A minibinder against cytokinin riboside 5'-monophosphate phosphoribohydrolase

A histidine, followed by a proline and a glycine in a surface loop, is the landmark of the site examined here. The target is cytokinin riboside 5'-monophosphate phosphoribohydrolase from Candidatus Lambdaproteobacteria, possibly one domain of the full protein, and the binder is a three-helix protein of 69 residues. All structures are predicted, and every statement about better or worse binding comes from computed assessment of those models, not from measurement.

Target sequence: MKRVCVFCGSAMGTRPEFEGWALSIGSWIAENGFGLVYGGASVGLMGVLANACLTQGGQVTGVIPKHLAKEEIVHPGLQNLLEVDNMFDRKSIMLKYSDLFVVLPGGFGTLDELFEVVTLAQLKQHDKPVILFNGEGFFDPLLMQLNQMVVSGFIKEKYLALLHIAKDLQSLFALIRKHSGPQS

Starting binder sequence: DRSLARRIMLLIYRLMTKMNRKEAIEFLEDLAKKFEGLAKQGGDNSEDYRKVARRLRRLAEIYEKAREQ

In silico complex, binder last:
């Protein structure tokens, strides 16, 4: 069973489309035979994502640091909960247990996770796909900043291509299928 | 889709955010009972209410099994 790792916010955000995306993506992962790996919390978009996946009969693995378990509120319904000692171990375990990464709207923790997996791909520590879900242009300012870093010579253009961009749910699901199966 | 069942499930997931396992199971089972009752009253939303009730009972069962692990 292939596992999709999803990084997303511990808050709900201010727009109804954020939670709608989390619901749709969590449901789709379960319906399409994938496992879900995520941060293990019951709060925010993480909670919606996990419950949507569970409701559709999906297999969900959460990875949560012991010191953050009180703040993120450990999800009480997971089949697999991996408690780890720190954020470095959290990211390492999520990378090891996952076949590809999907990044949804979120805050600094989400960006930390995004840049960890993209940087490790750049350093050839893994070859797993990283997909940024840019629904409604939420990440347009980030992509503009990354392009400026390319133009200014701090990121080689070939490394920006490590980050796959999905503009909507259909594009996201197509990219997950493309990168999760054998190429026919 | 913007079905009534989808909107109801989103609200329910939001309400569950800070519940422990026992609280979540009781909440889901109580709410499933209420939606089953609403579905039996008939009307245009009966199928959405049945769908919600089935989803809530499935999720309660999943939460119960997680406790046993």
């Amino acid at each position: 069973m292939k596992r999709v790792c999803v990084f997303c916010g511990s808050a709900m955000g201010t727009r109804p489309e954020f939670e709608g995306w989390a619901l749709s993506i969590g449901s789709w992962i379960a319906e399409n035979g994938f496992g879900l790996v995520y941060g293990g919390a019951s709060v925010g978009l993480m909670g919606v994502l996990a419950n949507a996946c569970l409701t559709q009969g999906g297999q969900v693995t959460g990875v949560i640091p012991k010191h953050l378990a009180k703040e993120e509120i450990v999800h009480p319904g997971l089949q697999n909960l991996l408690e780890v000692d720190n954020m470095f171990d959290r990211k390492s375990i999520m990378l090891k247990y996952s076949d590809l990464f999907v990044v949804l709207p979120g805050g600094f923790g989400t960006l930390d996770e995004l840049f960890e997996v993209v940087t490790l791909a750049q350093l050839k520590q893994h070859d797993k796909p990283v997909i940024l879900f840019n629904g409604e242009g939420f990440f347009d300012p980030l992509l503009m900043q990354l392009n400026q870093m390319v133009v200014s010579g701090f990121i080689k253009e070939k490394y920006l291509a490590l980050l796959h961009i999905a503009k909507d749910l259909q594009s996201l699901f197509a990219l997950i299928r493309k990168h999760s199966g054998p190429q026919s | 889709d913007r079905s009534l069942a989808r909107r109801i499930m989103l609200l329910i997931y939001r309400l569950m955010t800070k519940m422990n396992r026992k609280e979540a199971i009781e909440f889901l089972e109580d709410l499933a009972k209420k939606f089953e009752g609403l579905a039996k009253q008939g009307g245009d939303n009966s199928e959405d209410y049945r769908k919600v009730a089935r989803r809530l009972r499935r999720l309660a069962e999943i939460y119960e099994k997680a406790r046993e692990q």

In the starting model, the binder's first helix lays Arg6, Leu10, Tyr13, Arg14 and Thr17 across two target helices and the adjacent loops. Its third helix runs past target Leu54 and Thr55 to the loop bearing His75, Pro76 and Gly77. Each variant is made from, and compared with, the best design so far, called the reference. In mutation names, the residue is always the binder's.

1. The mutation I62A causes a large decrease in predicted affinity. Ile62, on the binder's third helix, rests against target Leu54, whereas the alanine variant cannot be placed on the target with confidence. Removing most of a branched hydrophobic side chain may weaken that contact in this background, but without a dependable model this remains an inference. The starting design stays the reference.

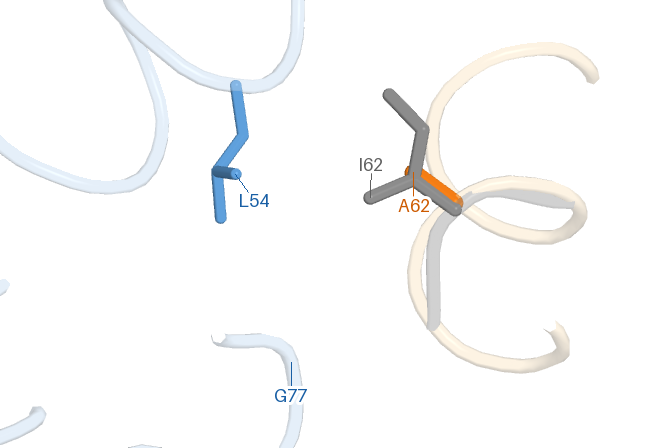
I62A near target Leu54 and Gly77, with the variant laid onto the earlier pose and, as in all close-ups, the old side chain gray, the new one orange and target residues blue. Only one of the repeated predictions is pictured each time, with dashes for its possible hydrogen bonds; the text counts only contacts that most of the models share.

2. With R21A, predicted affinity decreases sharply, and the mutation is dropped. Arg21 reaches from the binder's second helix to form a hydrogen bond with the backbone of target Pro76. Alanine has neither the length nor the donor groups to do so, and no reliable binding mode emerges. The arginine may help to tether the starting design to this loop.

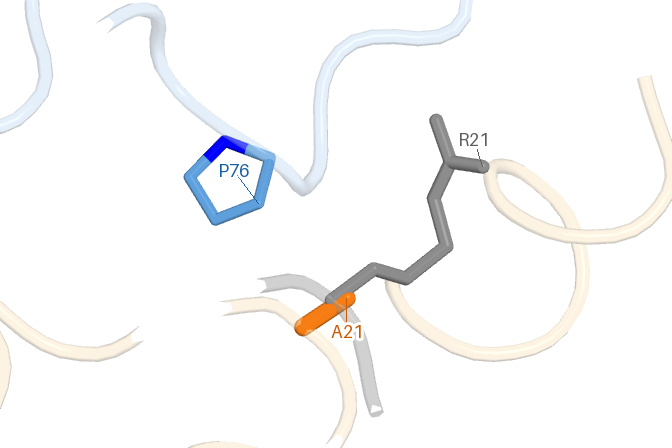
R21A shown with target Pro76.

3. R55G brings a large increase in predicted affinity. Arg55, on the binder's third helix, lies against target Thr55, which the glycine only grazes. Since glycine adds no interaction and usually destabilizes a helix, the contacts do not readily explain the gain. One possibility is that the long, charged side chain hinders the approach of the helix to the target. This variant becomes the reference.

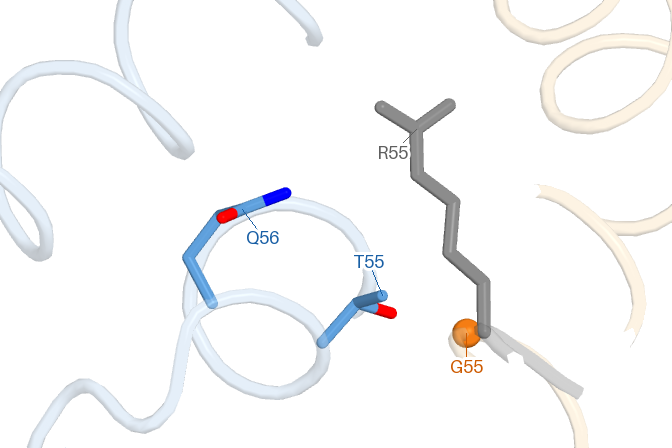
R55G beside target Thr55 and Gln56.

4. Predicted affinity decreases steeply with Y13F. Tyr13, on the binder's first helix, sits among target Leu23, Val48, Asn51 and Ala52, and its hydroxyl forms a hydrogen bond with target Thr55. Phenylalanine keeps the ring contacts but loses the hydrogen bond. Because the side chains differ only by that hydroxyl, the comparison suggests that this largely nonpolar patch also needs a polar partner at its rim. Tyrosine is retained.

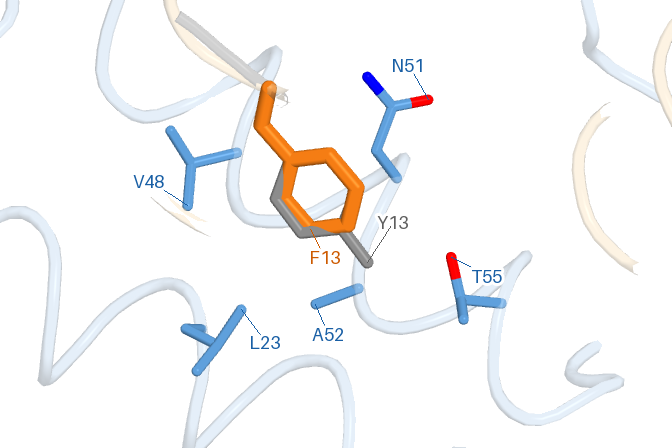
Y13F among target Leu23, Val48, Asn51, Ala52 and Thr55.

5. The variant carrying A66V shows a large decrease in predicted affinity and is set aside. Ala66, near the end of the binder's third helix, lies against target Gly77; with valine, the position of the binder becomes uncertain. A glycine lets a partner come very close to the target backbone, so there may be little room for valine's additional methyl groups. Branching next to the backbone also makes valine less suited to a helix.

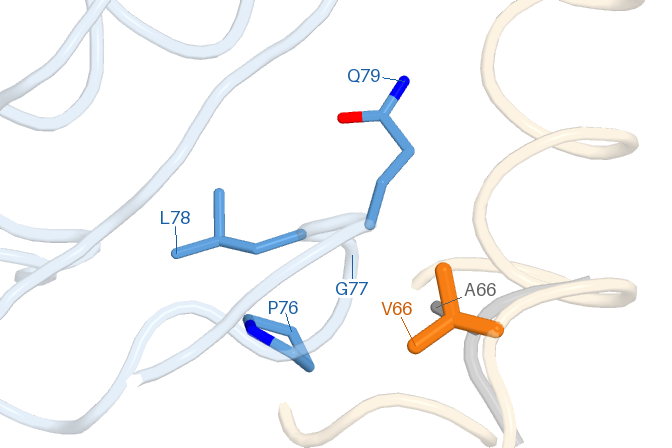
A66V beside target Pro76, Gly77, Leu78 and Gln79.

6. I62A, now made in the reference that carries Gly55, increases predicted affinity. Ala62 still touches target Leu54, as the isoleucine does. Elsewhere, binder Ala66 gains a contact with target Leu78, while binder Tyr13 loses its contact with target Leu23, which suggests that the third helix settles a little differently. The same mutation is strongly unfavorable in variant 1, and the two backgrounds differ only at position 55. The smaller side chain may therefore help only once Arg55 no longer holds the helix away. The design with both R55G and I62A becomes the reference.

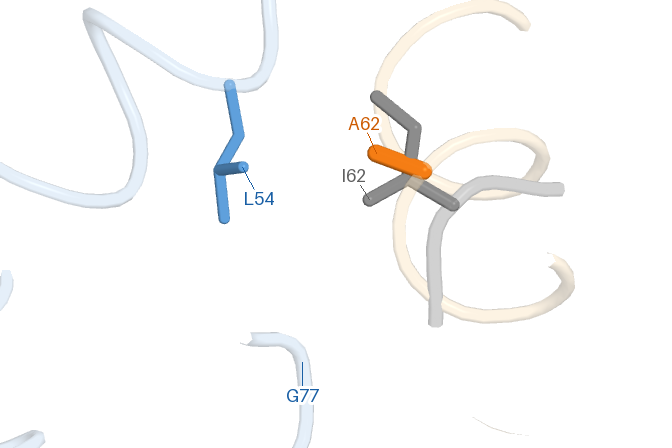
I62A shown with target Leu54 and Gly77.

7. For K18Y, the decrease in predicted affinity is large. Lys18, in the loop after the binder's first helix, leans on target Ile73, presumably through the nonpolar stem of its side chain. Tyrosine might seem a reasonable partner for isoleucine, yet the variant yields no trustworthy complex. A broad, rigid ring may fit poorly where a flexible chain can bend and leave its charge in water. Lys18 stays.

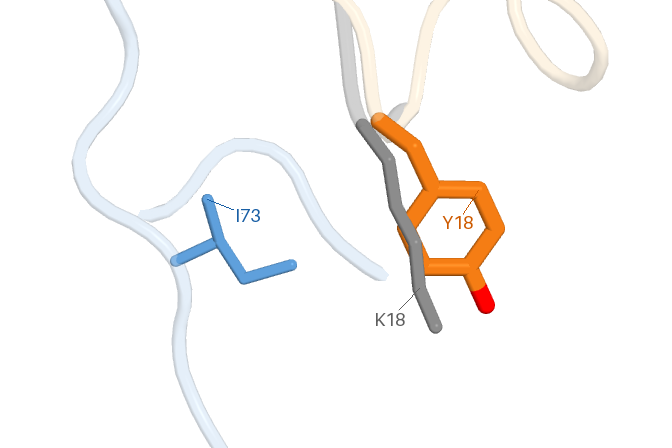
K18Y near target Ile73, with the variant superposed on the earlier pose.

8. R14N decreases predicted affinity by a wide margin and is not kept. Arg14, on the binder's first helix, lies along target Met12 and forms a salt bridge with target Glu19. With asparagine, the prediction does not settle on a credible arrangement. A short, neutral amide cannot supply the charge pairing and offers little surface to the methionine, and either loss could account for the result.

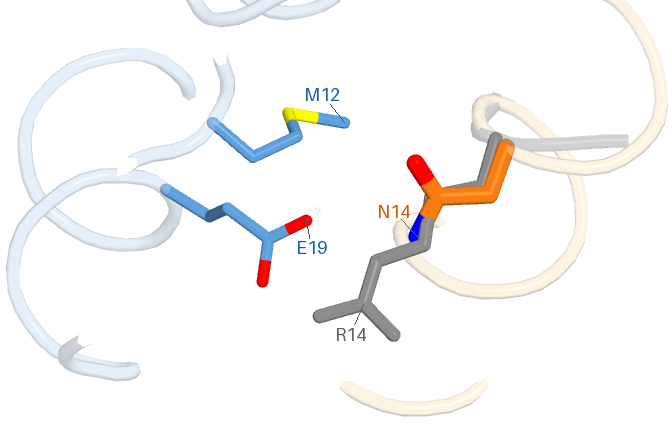
R14N with target Met12 and Glu19, the variant placed on the earlier pose.

9. A large decrease in predicted affinity follows K34E. Lys34, on the binder's second helix, has no persistent contact with the target, yet the glutamate variant cannot be docked convincingly. The contacts do not explain this. Reversing the charge might disturb the binder's own fold or its overall electrostatics, a reminder that a failed model need not signal a lost interface contact. The reference is unchanged.

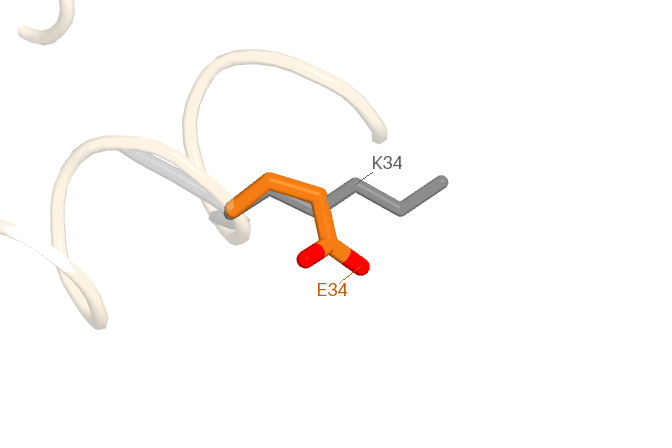
K34E on the earlier pose, with no target residue near enough to be drawn.

10. With A62N, predicted affinity decreases greatly. Binder Ala62 meets target Leu54, and the asparagine variant has no well-supported placement. Both side chains accommodated here, isoleucine and alanine, are nonpolar. An amide facing leucine would probably give up water without finding a hydrogen-bonding partner, and asparagine is also a poor helix former. Alanine is kept.

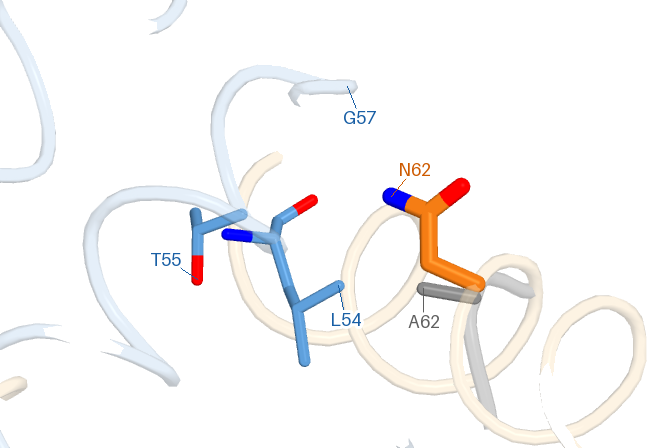
A62N near target Leu54, Thr55 and Gly57, with the variant overlaid on the earlier pose.

11. Y63L produces a marked decrease in predicted affinity and is discarded. Tyr63, on the binder's third helix, forms hydrogen bonds with target Asn51 and His75 and lies against target His75, Pro76 and Gly77. It thus links a target helix to the histidine loop. Leucine keeps hydrophobic character but has neither the flat ring nor the hydroxyl, and its complex is not reliably modelled. Both features plausibly matter, although this mutation cannot separate them.

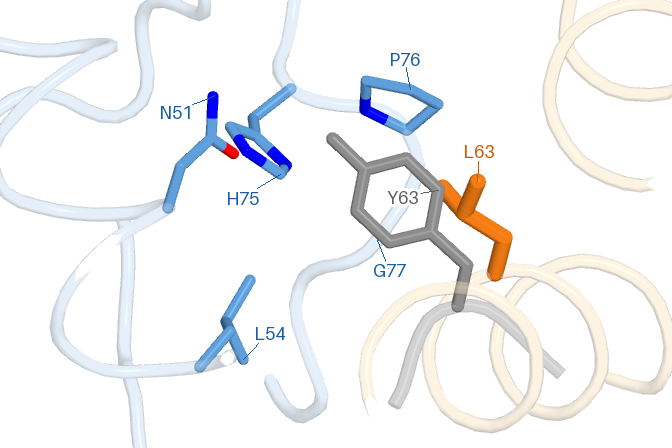
Y63L among target Asn51, Leu54, His75, Pro76 and Gly77.

12. Predicted affinity decreases heavily with A66S. Binder Ala66 touches target Gly77 and Leu78, whereas serine holds no lasting contact and the binder shifts on the target. Binder Thr17 loses its backbone hydrogen bond to target Ser42 and its contact with Val43, and binder Tyr63 parts from target Pro76. Taken with the valine variant, this suggests a position that tolerates neither added bulk nor added polarity. Ala66 remains.

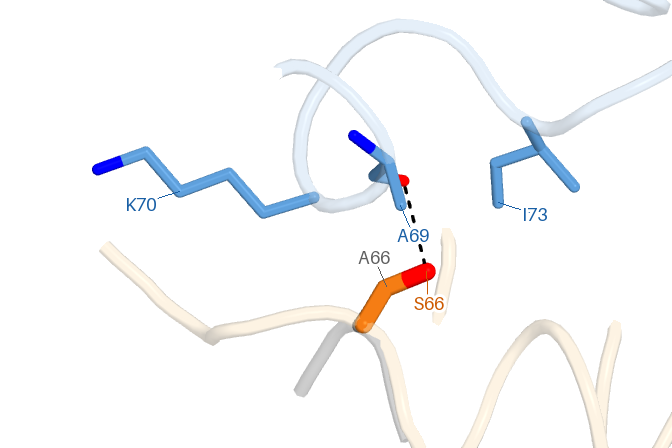
A66S with target Ala69, Lys70 and Ile73, the old binder laid onto the new pose.

13. R58T leads to a large decrease in predicted affinity. Arg58, on the binder's third helix, forms a hydrogen bond with the backbone of target Thr55 in the starting design and rests against that residue in the reference. The threonine variant gives no dependable binding geometry. Its short, branched side chain probably cannot span the same distance and may also weaken the helix. Arginine is retained here, although its removal one turn earlier, at position 55, is favorable.

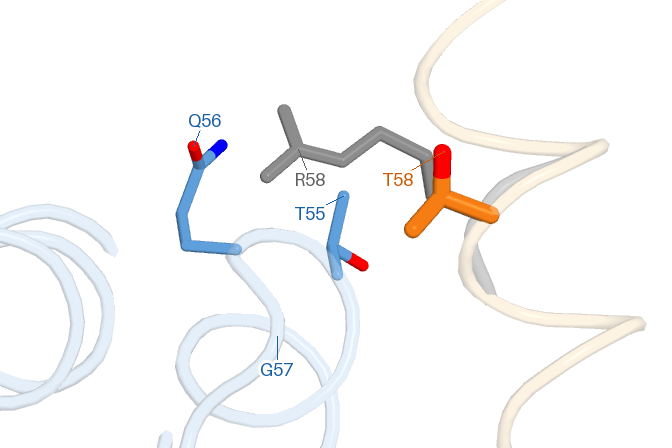
R58T near target Thr55, Gln56 and Gly57, with the variant set on the earlier pose.

14. The mutation T17Q increases predicted affinity. Thr17, at the end of the binder's first helix, makes a backbone hydrogen bond to target Ser42 and touches Val43. Glutamine preserves these interactions, adds close contact with Ser42 and forms a new hydrogen bond to the backbone of target Gly44. Binder Tyr13 also regains its contact with target Leu23. The longer side chain appears to bring its amide within reach of exposed loop backbone, a likely source of the gain. This variant becomes the reference.

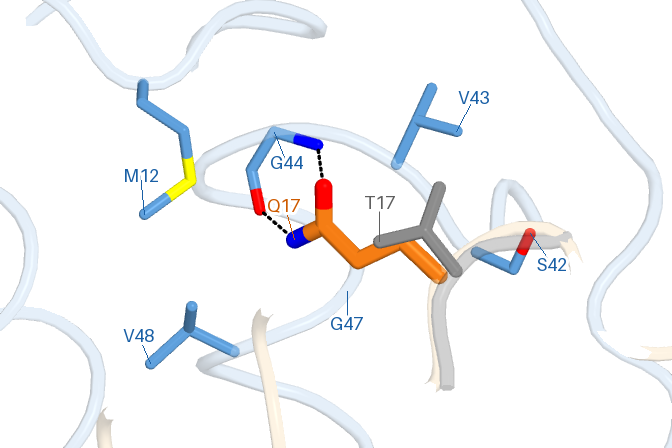
T17Q with target Met12, Ser42, Val43, Gly44, Gly47 and Val48.

15. Under R14S, predicted affinity decreases sharply. Binder Arg14 still lies against target Met12 and pairs with target Glu19 in the reference, while the serine variant finds no convincing position. Serine, like asparagine in variant 8, is short and uncharged. Both results are consistent with a need for reach and positive charge, without showing which matters more. Arg14 is kept.

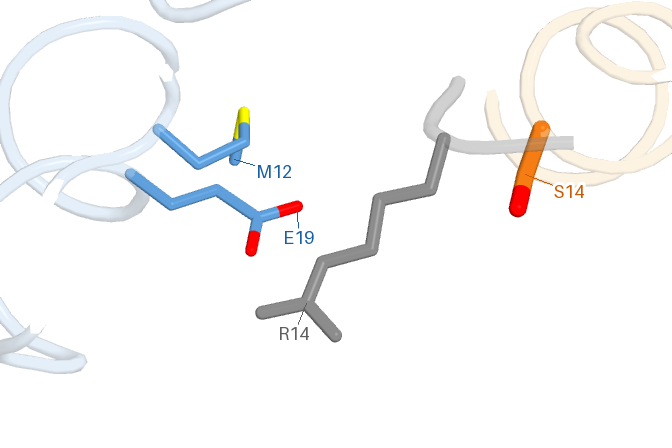
R14S beside target Met12 and Glu19, with the variant laid over the earlier pose.

16. E68K leaves predicted affinity essentially unchanged. Position 68 is next to the binder's C-terminus, and neither glutamate nor lysine engages the target consistently. A charge reversal seems easy to accommodate at this end of the third helix, in contrast to the opposite reversal at position 34. The mutation is not carried forward.

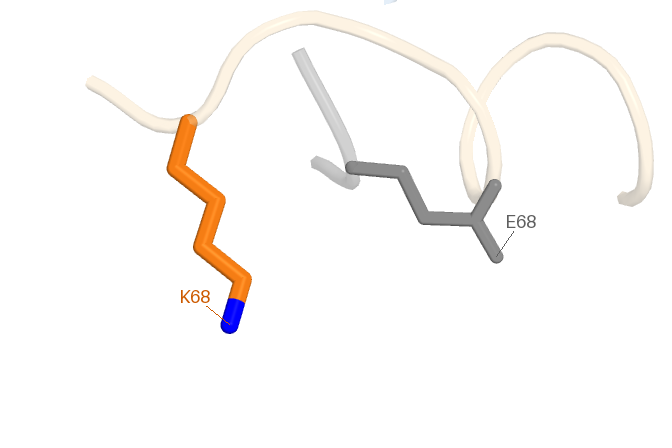
E68K with the old binder laid onto the new pose and no target residue close enough to draw.

17. With K51R, predicted affinity stays about the same. Neither Lys51 nor its replacement, on the binder's third helix, keeps in regular contact with the target. The exchange preserves a long, positively charged side chain away from the interface, so little effect is to be expected. The reference stands.

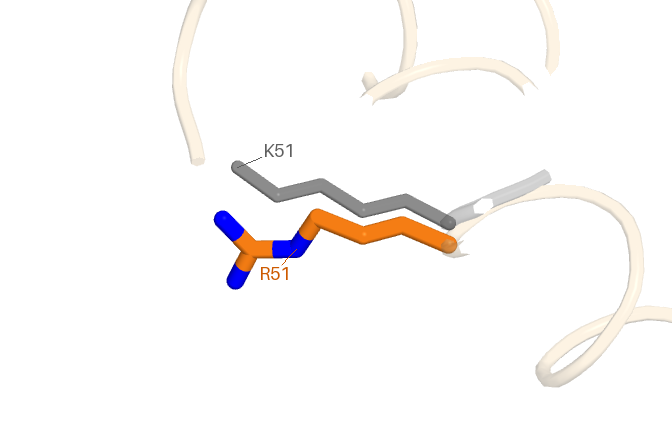
K51R, with no target residue within drawing range.

The best design overall is variant 14, which carries T17Q, R55G and I62A. Its modelled interface is confident, and its predicted affinity is much higher than that of the starting design.

Final binder sequence: DRSLARRIMLLIYRLMQKMNRKEAIEFLEDLAKKFEGLAKQGGDNSEDYRKVARGLRRLAEAYEKAREQ

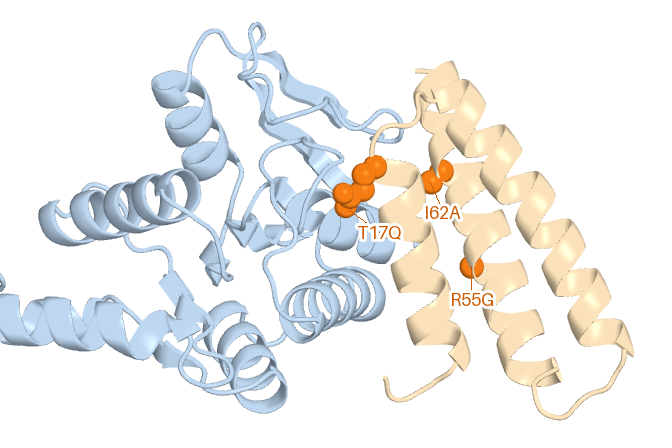
The whole final complex, with the target pale blue, the binder pale orange and the side chains that differ from the start as orange spheres.

For this target, the predictions favor an interface built around the binder's Tyr13 and Tyr63. The first covers the patch around target Leu23, Val48 and Ala52 and offers its hydroxyl to Thr55, while the second bridges target Asn51 and the His75 loop. They also favor a long, positive side chain at binder position 14 for target Met12 and Glu19, and glutamine at 17 for the backbone of the target's Ser42 to Gly44 loop. Flexible lysine suits position 18 beside target Ile73, and arginine suits position 58 beside target Thr55. Binder Arg6, Leu10 and Leu59 also contact the target, but no variant tests them.

Along the rest of the third helix, the predictions favor small residues: glycine at 55, alanine at 62 provided that Gly55 is present, and alanine at 66 against target Gly77 and Leu78. They disfavor polar side chains at 62 and 66, extra bulk at 66, an aromatic ring at 18, shortening either Arg14 or Arg58, and replacing either tyrosine. Binder Arg21 and Lys34 also appear best left in place, even though neither has a steady target contact in the final model.